The target was a Bet v I/Major latex protein domain-containing protein from Pentapetalae.

Target sequence: MADSSIARLEAQVEIKADVEKYYGFFRNNMHRLVQMFPKNIKSFQIQEGDEVRAGCLTHWKYDLGTPMTAKIKIEDIDDGDMSITFNVIQGDVLRIYKSFKAKIQVLEVHKGAGSVEWTLEFEKANVNAPDPEEYVDFAVKMSKGLDAYLCKN

Starting minibinder sequence: SSPRLRQFRAIREEFRRRVERGGQTPEAVFDFLLDNADVIADYVDGFDIFVFLDIVDSPDLEGKMAEFLDVLEAALAQAEIDEAAAN

All structures and binding effects here were model predictions, and experiments might show something different.

The first trial made the binder mutations Leu34→His/Ala37→Ile. Versus the starting design, which served as the current lead, the variant was predicted to bind worse. Both original residues sat in helix 2 and rested against the target's Gln35. The variant could not be placed reliably on the target, and this trial alone could not divide the blame between the mutations.

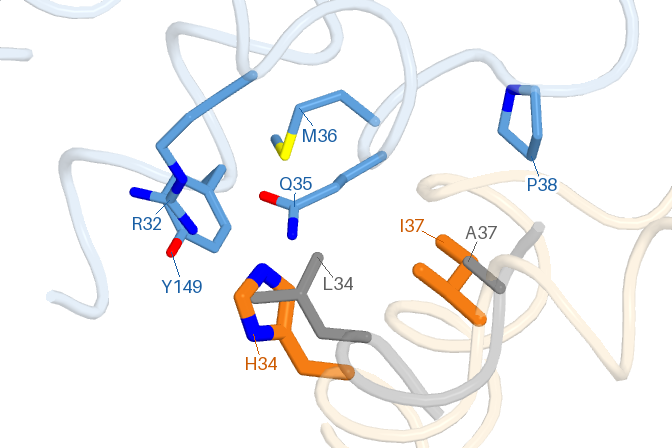
Leu34→His/Ala37→Ile near target Gln35, Met36 and Pro38, with old side chains in gray, new ones in orange and target residues in blue. Only one of the repeated predictions is pictured each time, with dashes for its possible hydrogen bonds; some don't hold up in repeat predictions, and the text doesn't count them.

The second trial tested Ala37→Ile alone. Of the two designs, the better predicted binder was the current lead. Even with the binder's Leu34 intact, no dependable binding geometry emerged. Isoleucine is bulky and branches close to the backbone, so it may have crowded the spot beside target Gln35 where alanine had fitted.

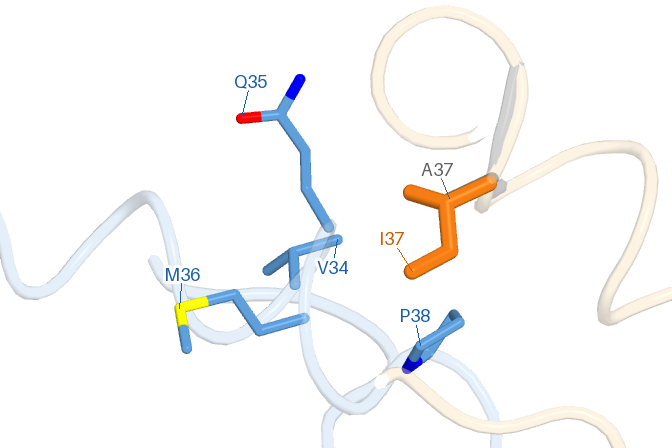
Ala37→Ile, overlaid on the earlier design's pose, with target Val34, Gln35, Met36 and Pro38.

With Asp48→Leu in the third trial, predicted binding worsened sharply. The aspartate, in the loop before helix 3, had lain against target Phe37 and formed a salt bridge with target Lys141. Leucine's contacts were uncertain, but a hydrocarbon side chain cannot pair with a positive charge, which probably accounted for much of the loss.

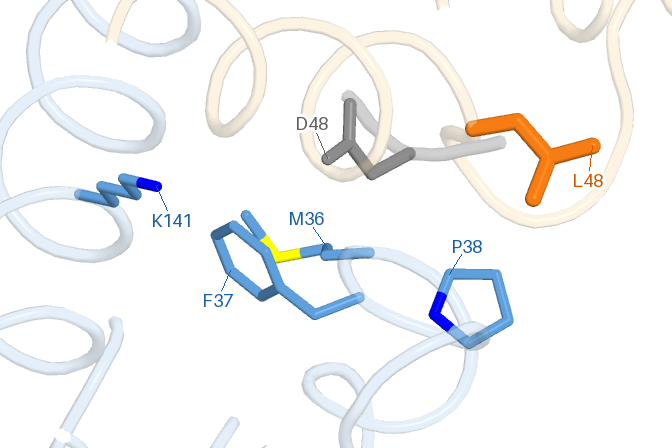
Asp48→Leu with target Phe37, Pro38 and Lys141.

The fourth trial made Ala41→Asp, which was expected to bind worse than the current lead. This helix 2 alanine had nestled against target Pro38 and Lys39, hydrogen bonding to the lysine through its backbone. An acid near a lysine can look attractive, yet the model found no convincing placement. A larger, charged group plausibly suited this close contact less well than a methyl.

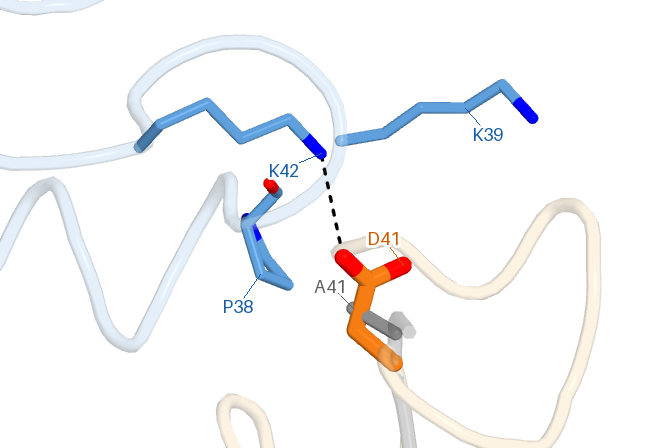
Ala41→Asp with target Pro38, Lys39 and Lys42.

The fifth trial set Ile49→Tyr against the current lead, and the lead was by far the better predicted binder. From helix 3, the isoleucine had touched target Met36, Phe37, Gly145 and Tyr149, with a hydrogen bond joining its backbone to that of the methionine. The variant's position was unresolved, but tyrosine's long ring and polar tip were likely a poor match for this largely nonpolar patch.

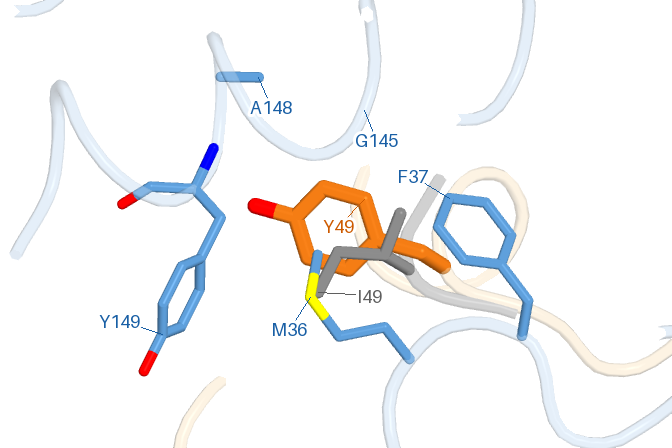
Ile49→Tyr with target Met36, Phe37, Gly145 and Tyr149.

Computed binding worsened with Phe50→Glu in the sixth trial. The helix 3 phenylalanine had covered target Lys141, Lys144 and Gly145, whereas glutamate gave no trustworthy complex. Lysine carries a long hydrocarbon stem beneath its charge, and the result suggested that covering this surface mattered more than offering an opposite charge.

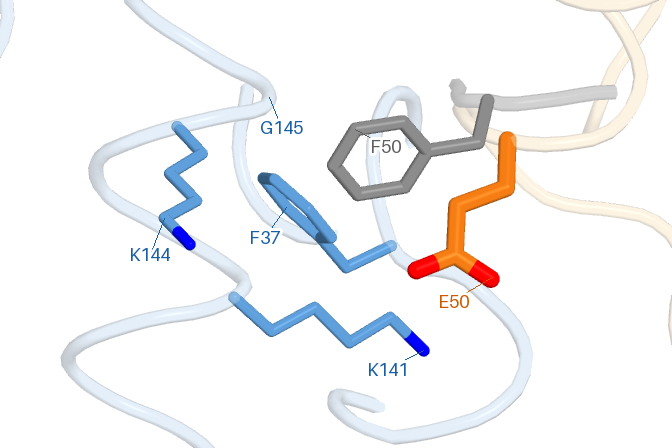
Phe50→Glu with target Lys141, Lys144 and Gly145.

The seventh trial made Phe47→Gln, which was modelled to bind worse than the current lead. This loop phenylalanine had only grazed target Pro38 and Lys39, and the variant had no reliable placement, so direct contacts did not explain the result. The ring may have helped support the binder's own loop.

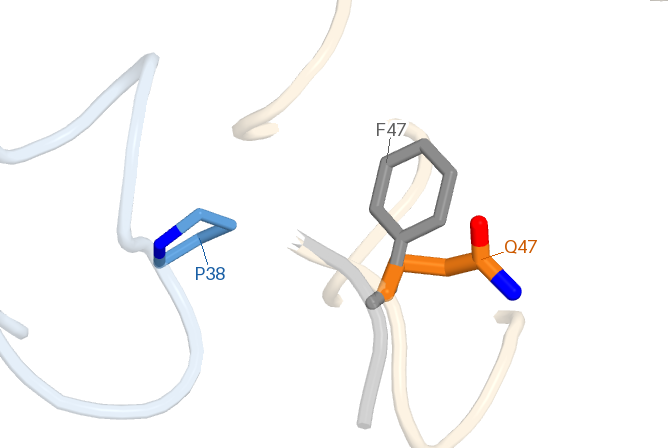
Phe47→Gln with target Pro38.

The eighth trial compared Val44→Ile with the current lead, and neither was clearly the better predicted binder. Both side chains merely brushed target Lys39 from the loop, consistent with an extra carbon making little difference at the edge of the interface. The starting design remained the current lead.

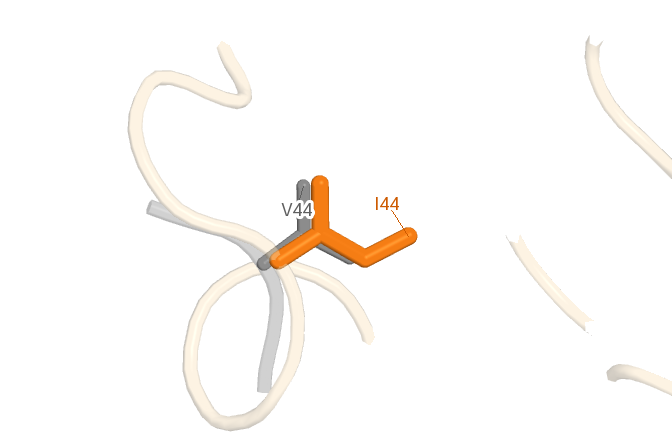
Val44→Ile, with no target residue near enough to be drawn.

With Asp38→Gln in the ninth trial, predicted binding improved greatly. The helix 2 aspartate had made only faint contact with target Pro38. Glutamine reached target Val34 and formed a hydrogen bond to the backbone of target Lys42. The gain could have come from these contacts or from removing a charge beside nonpolar residues. This variant became the current lead.

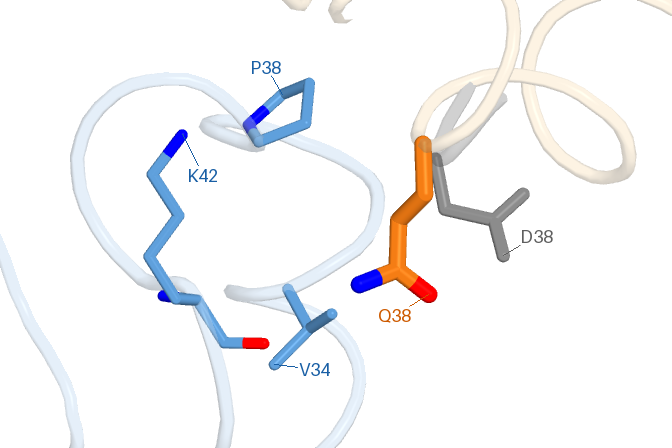
Asp38→Gln with target Val34, Pro38 and Lys42.

The tenth trial added Glu27→Asp/Ala37→Ser, both in helix 2. Versus the current lead, the pair was predicted to bind better. Glutamate had held no steady contact with the target, while aspartate formed a salt bridge with target Lys152. Serine replaced alanine's packing against target Gln35 with a hydrogen bond to that residue's backbone, adding little bulk. Nearby, the binder's Leu34 gained contact with target Met36 but lost a backbone hydrogen bond to target Gln35. Neither mutation was tested alone, so the credit could not be divided, and both were carried forward.

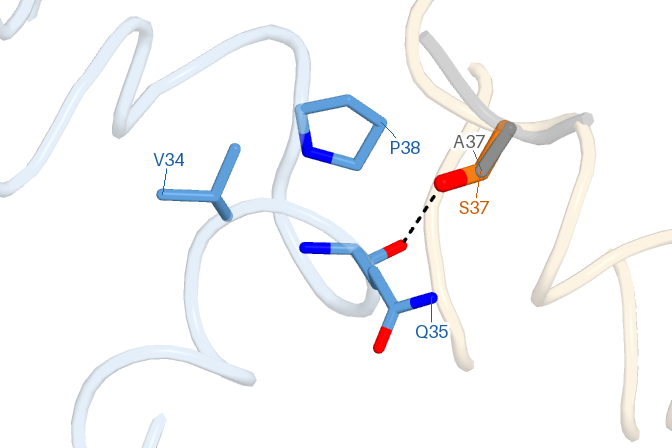
Ala37→Ser with target Val34, Gln35 and Pro38.

The eleventh trial made Leu34→Phe/Phe47→Gly. Of the two designs, the current lead was the better computed binder. The new phenylalanine kept leucine's contacts with target Gln35 and Met36 and also reached target Tyr149. In the loop, glycine only skimmed target Pro38, and the binder's Asp48 lost its packing against target Phe37. A loosened loop would fit the earlier Phe47→Gln result, although either mutation could have been responsible.

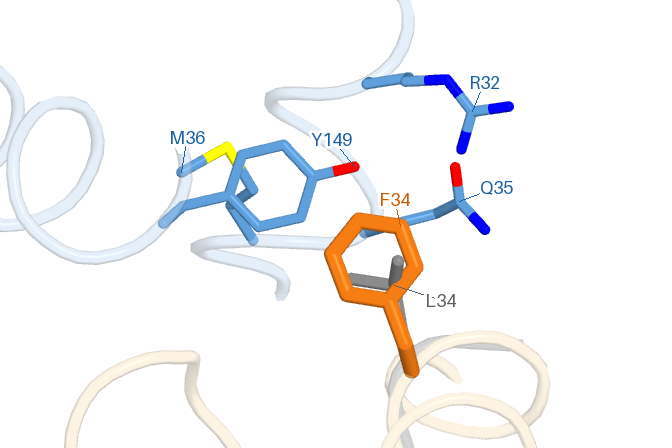
Leu34→Phe with target Gln35, Met36 and Tyr149.

With Ser37→Gln/Ile49→Trp in the twelfth trial, predicted binding fell steeply. The serine had hydrogen bonded to the backbone of target Gln35, and the isoleucine had occupied the patch around target Met36 and Phe37. No credible arrangement emerged for their larger replacements. Crowding would agree with the earlier Ala37→Ile and Ile49→Tyr results, but each mutation's share was unknown.

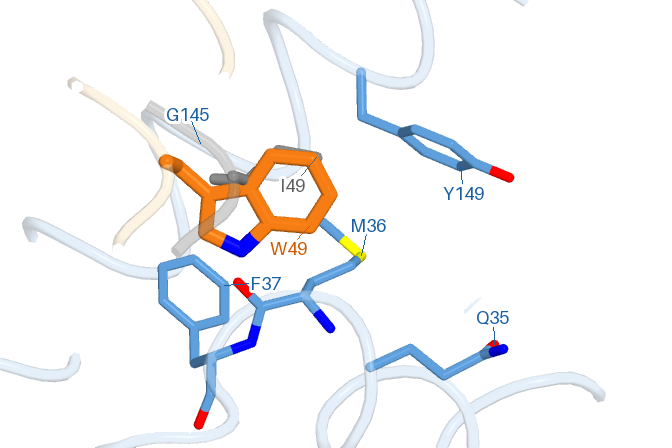
Ile49→Trp, overlaid on the earlier design's pose, with target Met36, Phe37, Gly145 and Tyr149.

The thirteenth trial made Gly46→Ile, which was expected to bind about as well as the current lead. The loop glycine had lightly touched target Lys39, and isoleucine found no lasting partner. Elsewhere, binder Val44 gained a backbone hydrogen bond to that lysine, while binder Asp45 lost its salt bridge to it. Target Lys152 gained packing from binder Asp57 but lost its contact with binder Phe30 and its salt bridge with binder Asp27. These shifts may have roughly cancelled, and the mutation was not kept.

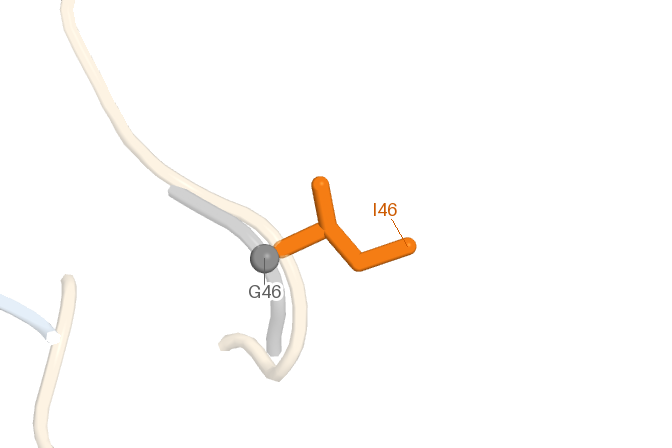
Gly46→Ile, with no target residue close enough to appear.

The fourteenth trial compared Gln38→Val with the current lead, and the prediction favored neither. Glutamine had leaned on target Val34, whereas valine only grazed target Val34 and Pro38, and the binder's Leu34 lost contact with target Met36. Valine's side chain cannot hydrogen bond, so the large gain in the ninth trial probably owed more to removing aspartate than to any bond made by glutamine. The current lead kept Gln38.

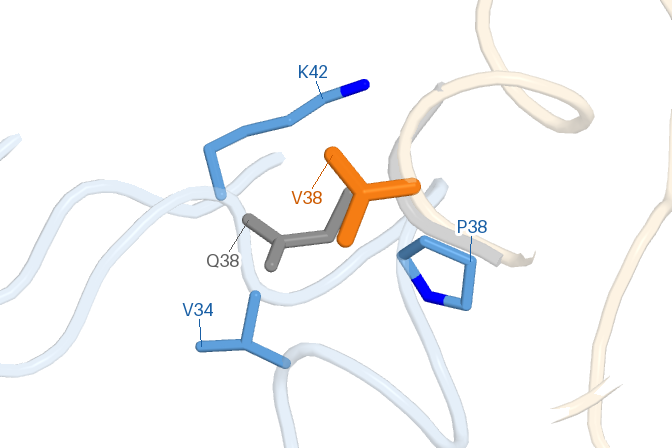
Gln38→Val with target Val34, Pro38 and Lys42.

With Asp48→Ser in the fifteenth trial, modelled binding worsened greatly. The salt bridge to target Lys141 disappeared, leaving serine in only glancing contact with target Met36, Phe37 and Pro38. The binder's Leu34 also lost its packing against target Met36. Since both a small polar residue and the nonpolar leucine had fared badly here, aspartate's negative charge seemed the important feature.

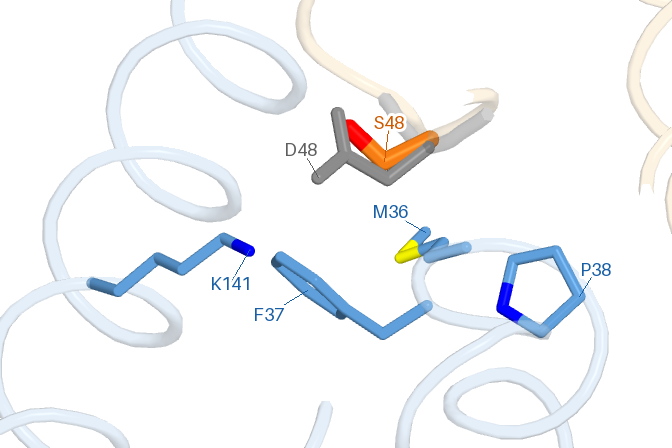
Asp48→Ser with target Met36, Phe37, Pro38 and Lys141.

The sixteenth trial made Phe30→Leu in helix 2. Versus the current lead, it was predicted to bind better. Phenylalanine had touched target Tyr149 and Lys152, and leucine kept only the tyrosine contact. However, binder Ser37 now met target Pro38, and binder Leu53 reached target Tyr149. The smaller side chain may have let both helices settle more closely against the target, and it was kept.

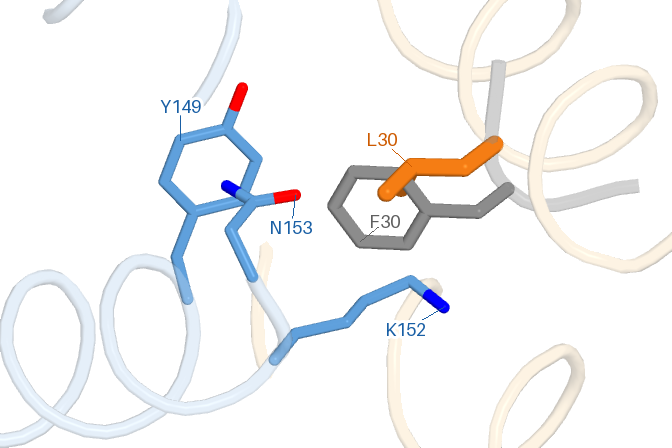
Phe30→Leu with target Tyr149, Lys152 and Asn153.

The best design overall carried Glu27→Asp/Phe30→Leu/Ala37→Ser/Asp38→Gln. It was predicted to bind far better than the starting design, and its interface was modelled with confidence.

Final sequence: SSPRLRQFRAIREEFRRRVERGGQTPDAVLDFLLDNSQVIADYVDGFDIFVFLDIVDSPDLEGKMAEFLDVLEAALAQAEIDEAAAN

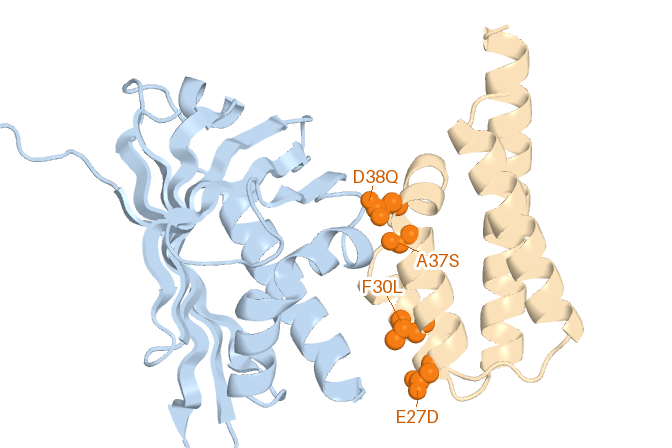
The whole final complex, with the target in pale blue, the binder in pale orange and side chains that differ from the start as orange spheres.

Taken together, the predictions favored a binder anchored by Asp48, Ile49 and Phe50. These supplied an acid for target Lys141, a medium-sized aliphatic side chain for target Met36, Phe37, Gly145 and Tyr149, and a nonpolar ring across target Lys141 and Lys144. Along binder helix 2, the predictions favored leucine over phenylalanine at position 30, small residues at 37 and 41, and a neutral residue such as glutamine or valine at 38. The binder's Leu34 lay against target Gln35 and Met36, though it was never varied alone, and its Asp27 was not among the final contacts.

Other binder residues completed the modelled interface without being tested: Asp45 and Asp57 paired with target Lys39 and Lys152 respectively, while Leu53 and Val56 added nonpolar packing. In the binder, the predictions argued against large aromatics at 49, bulk at 37, and losing either the charge at 48 or the ring at 47. They also disfavored acids at 38, 41 and 50, even though target lysines lay nearby.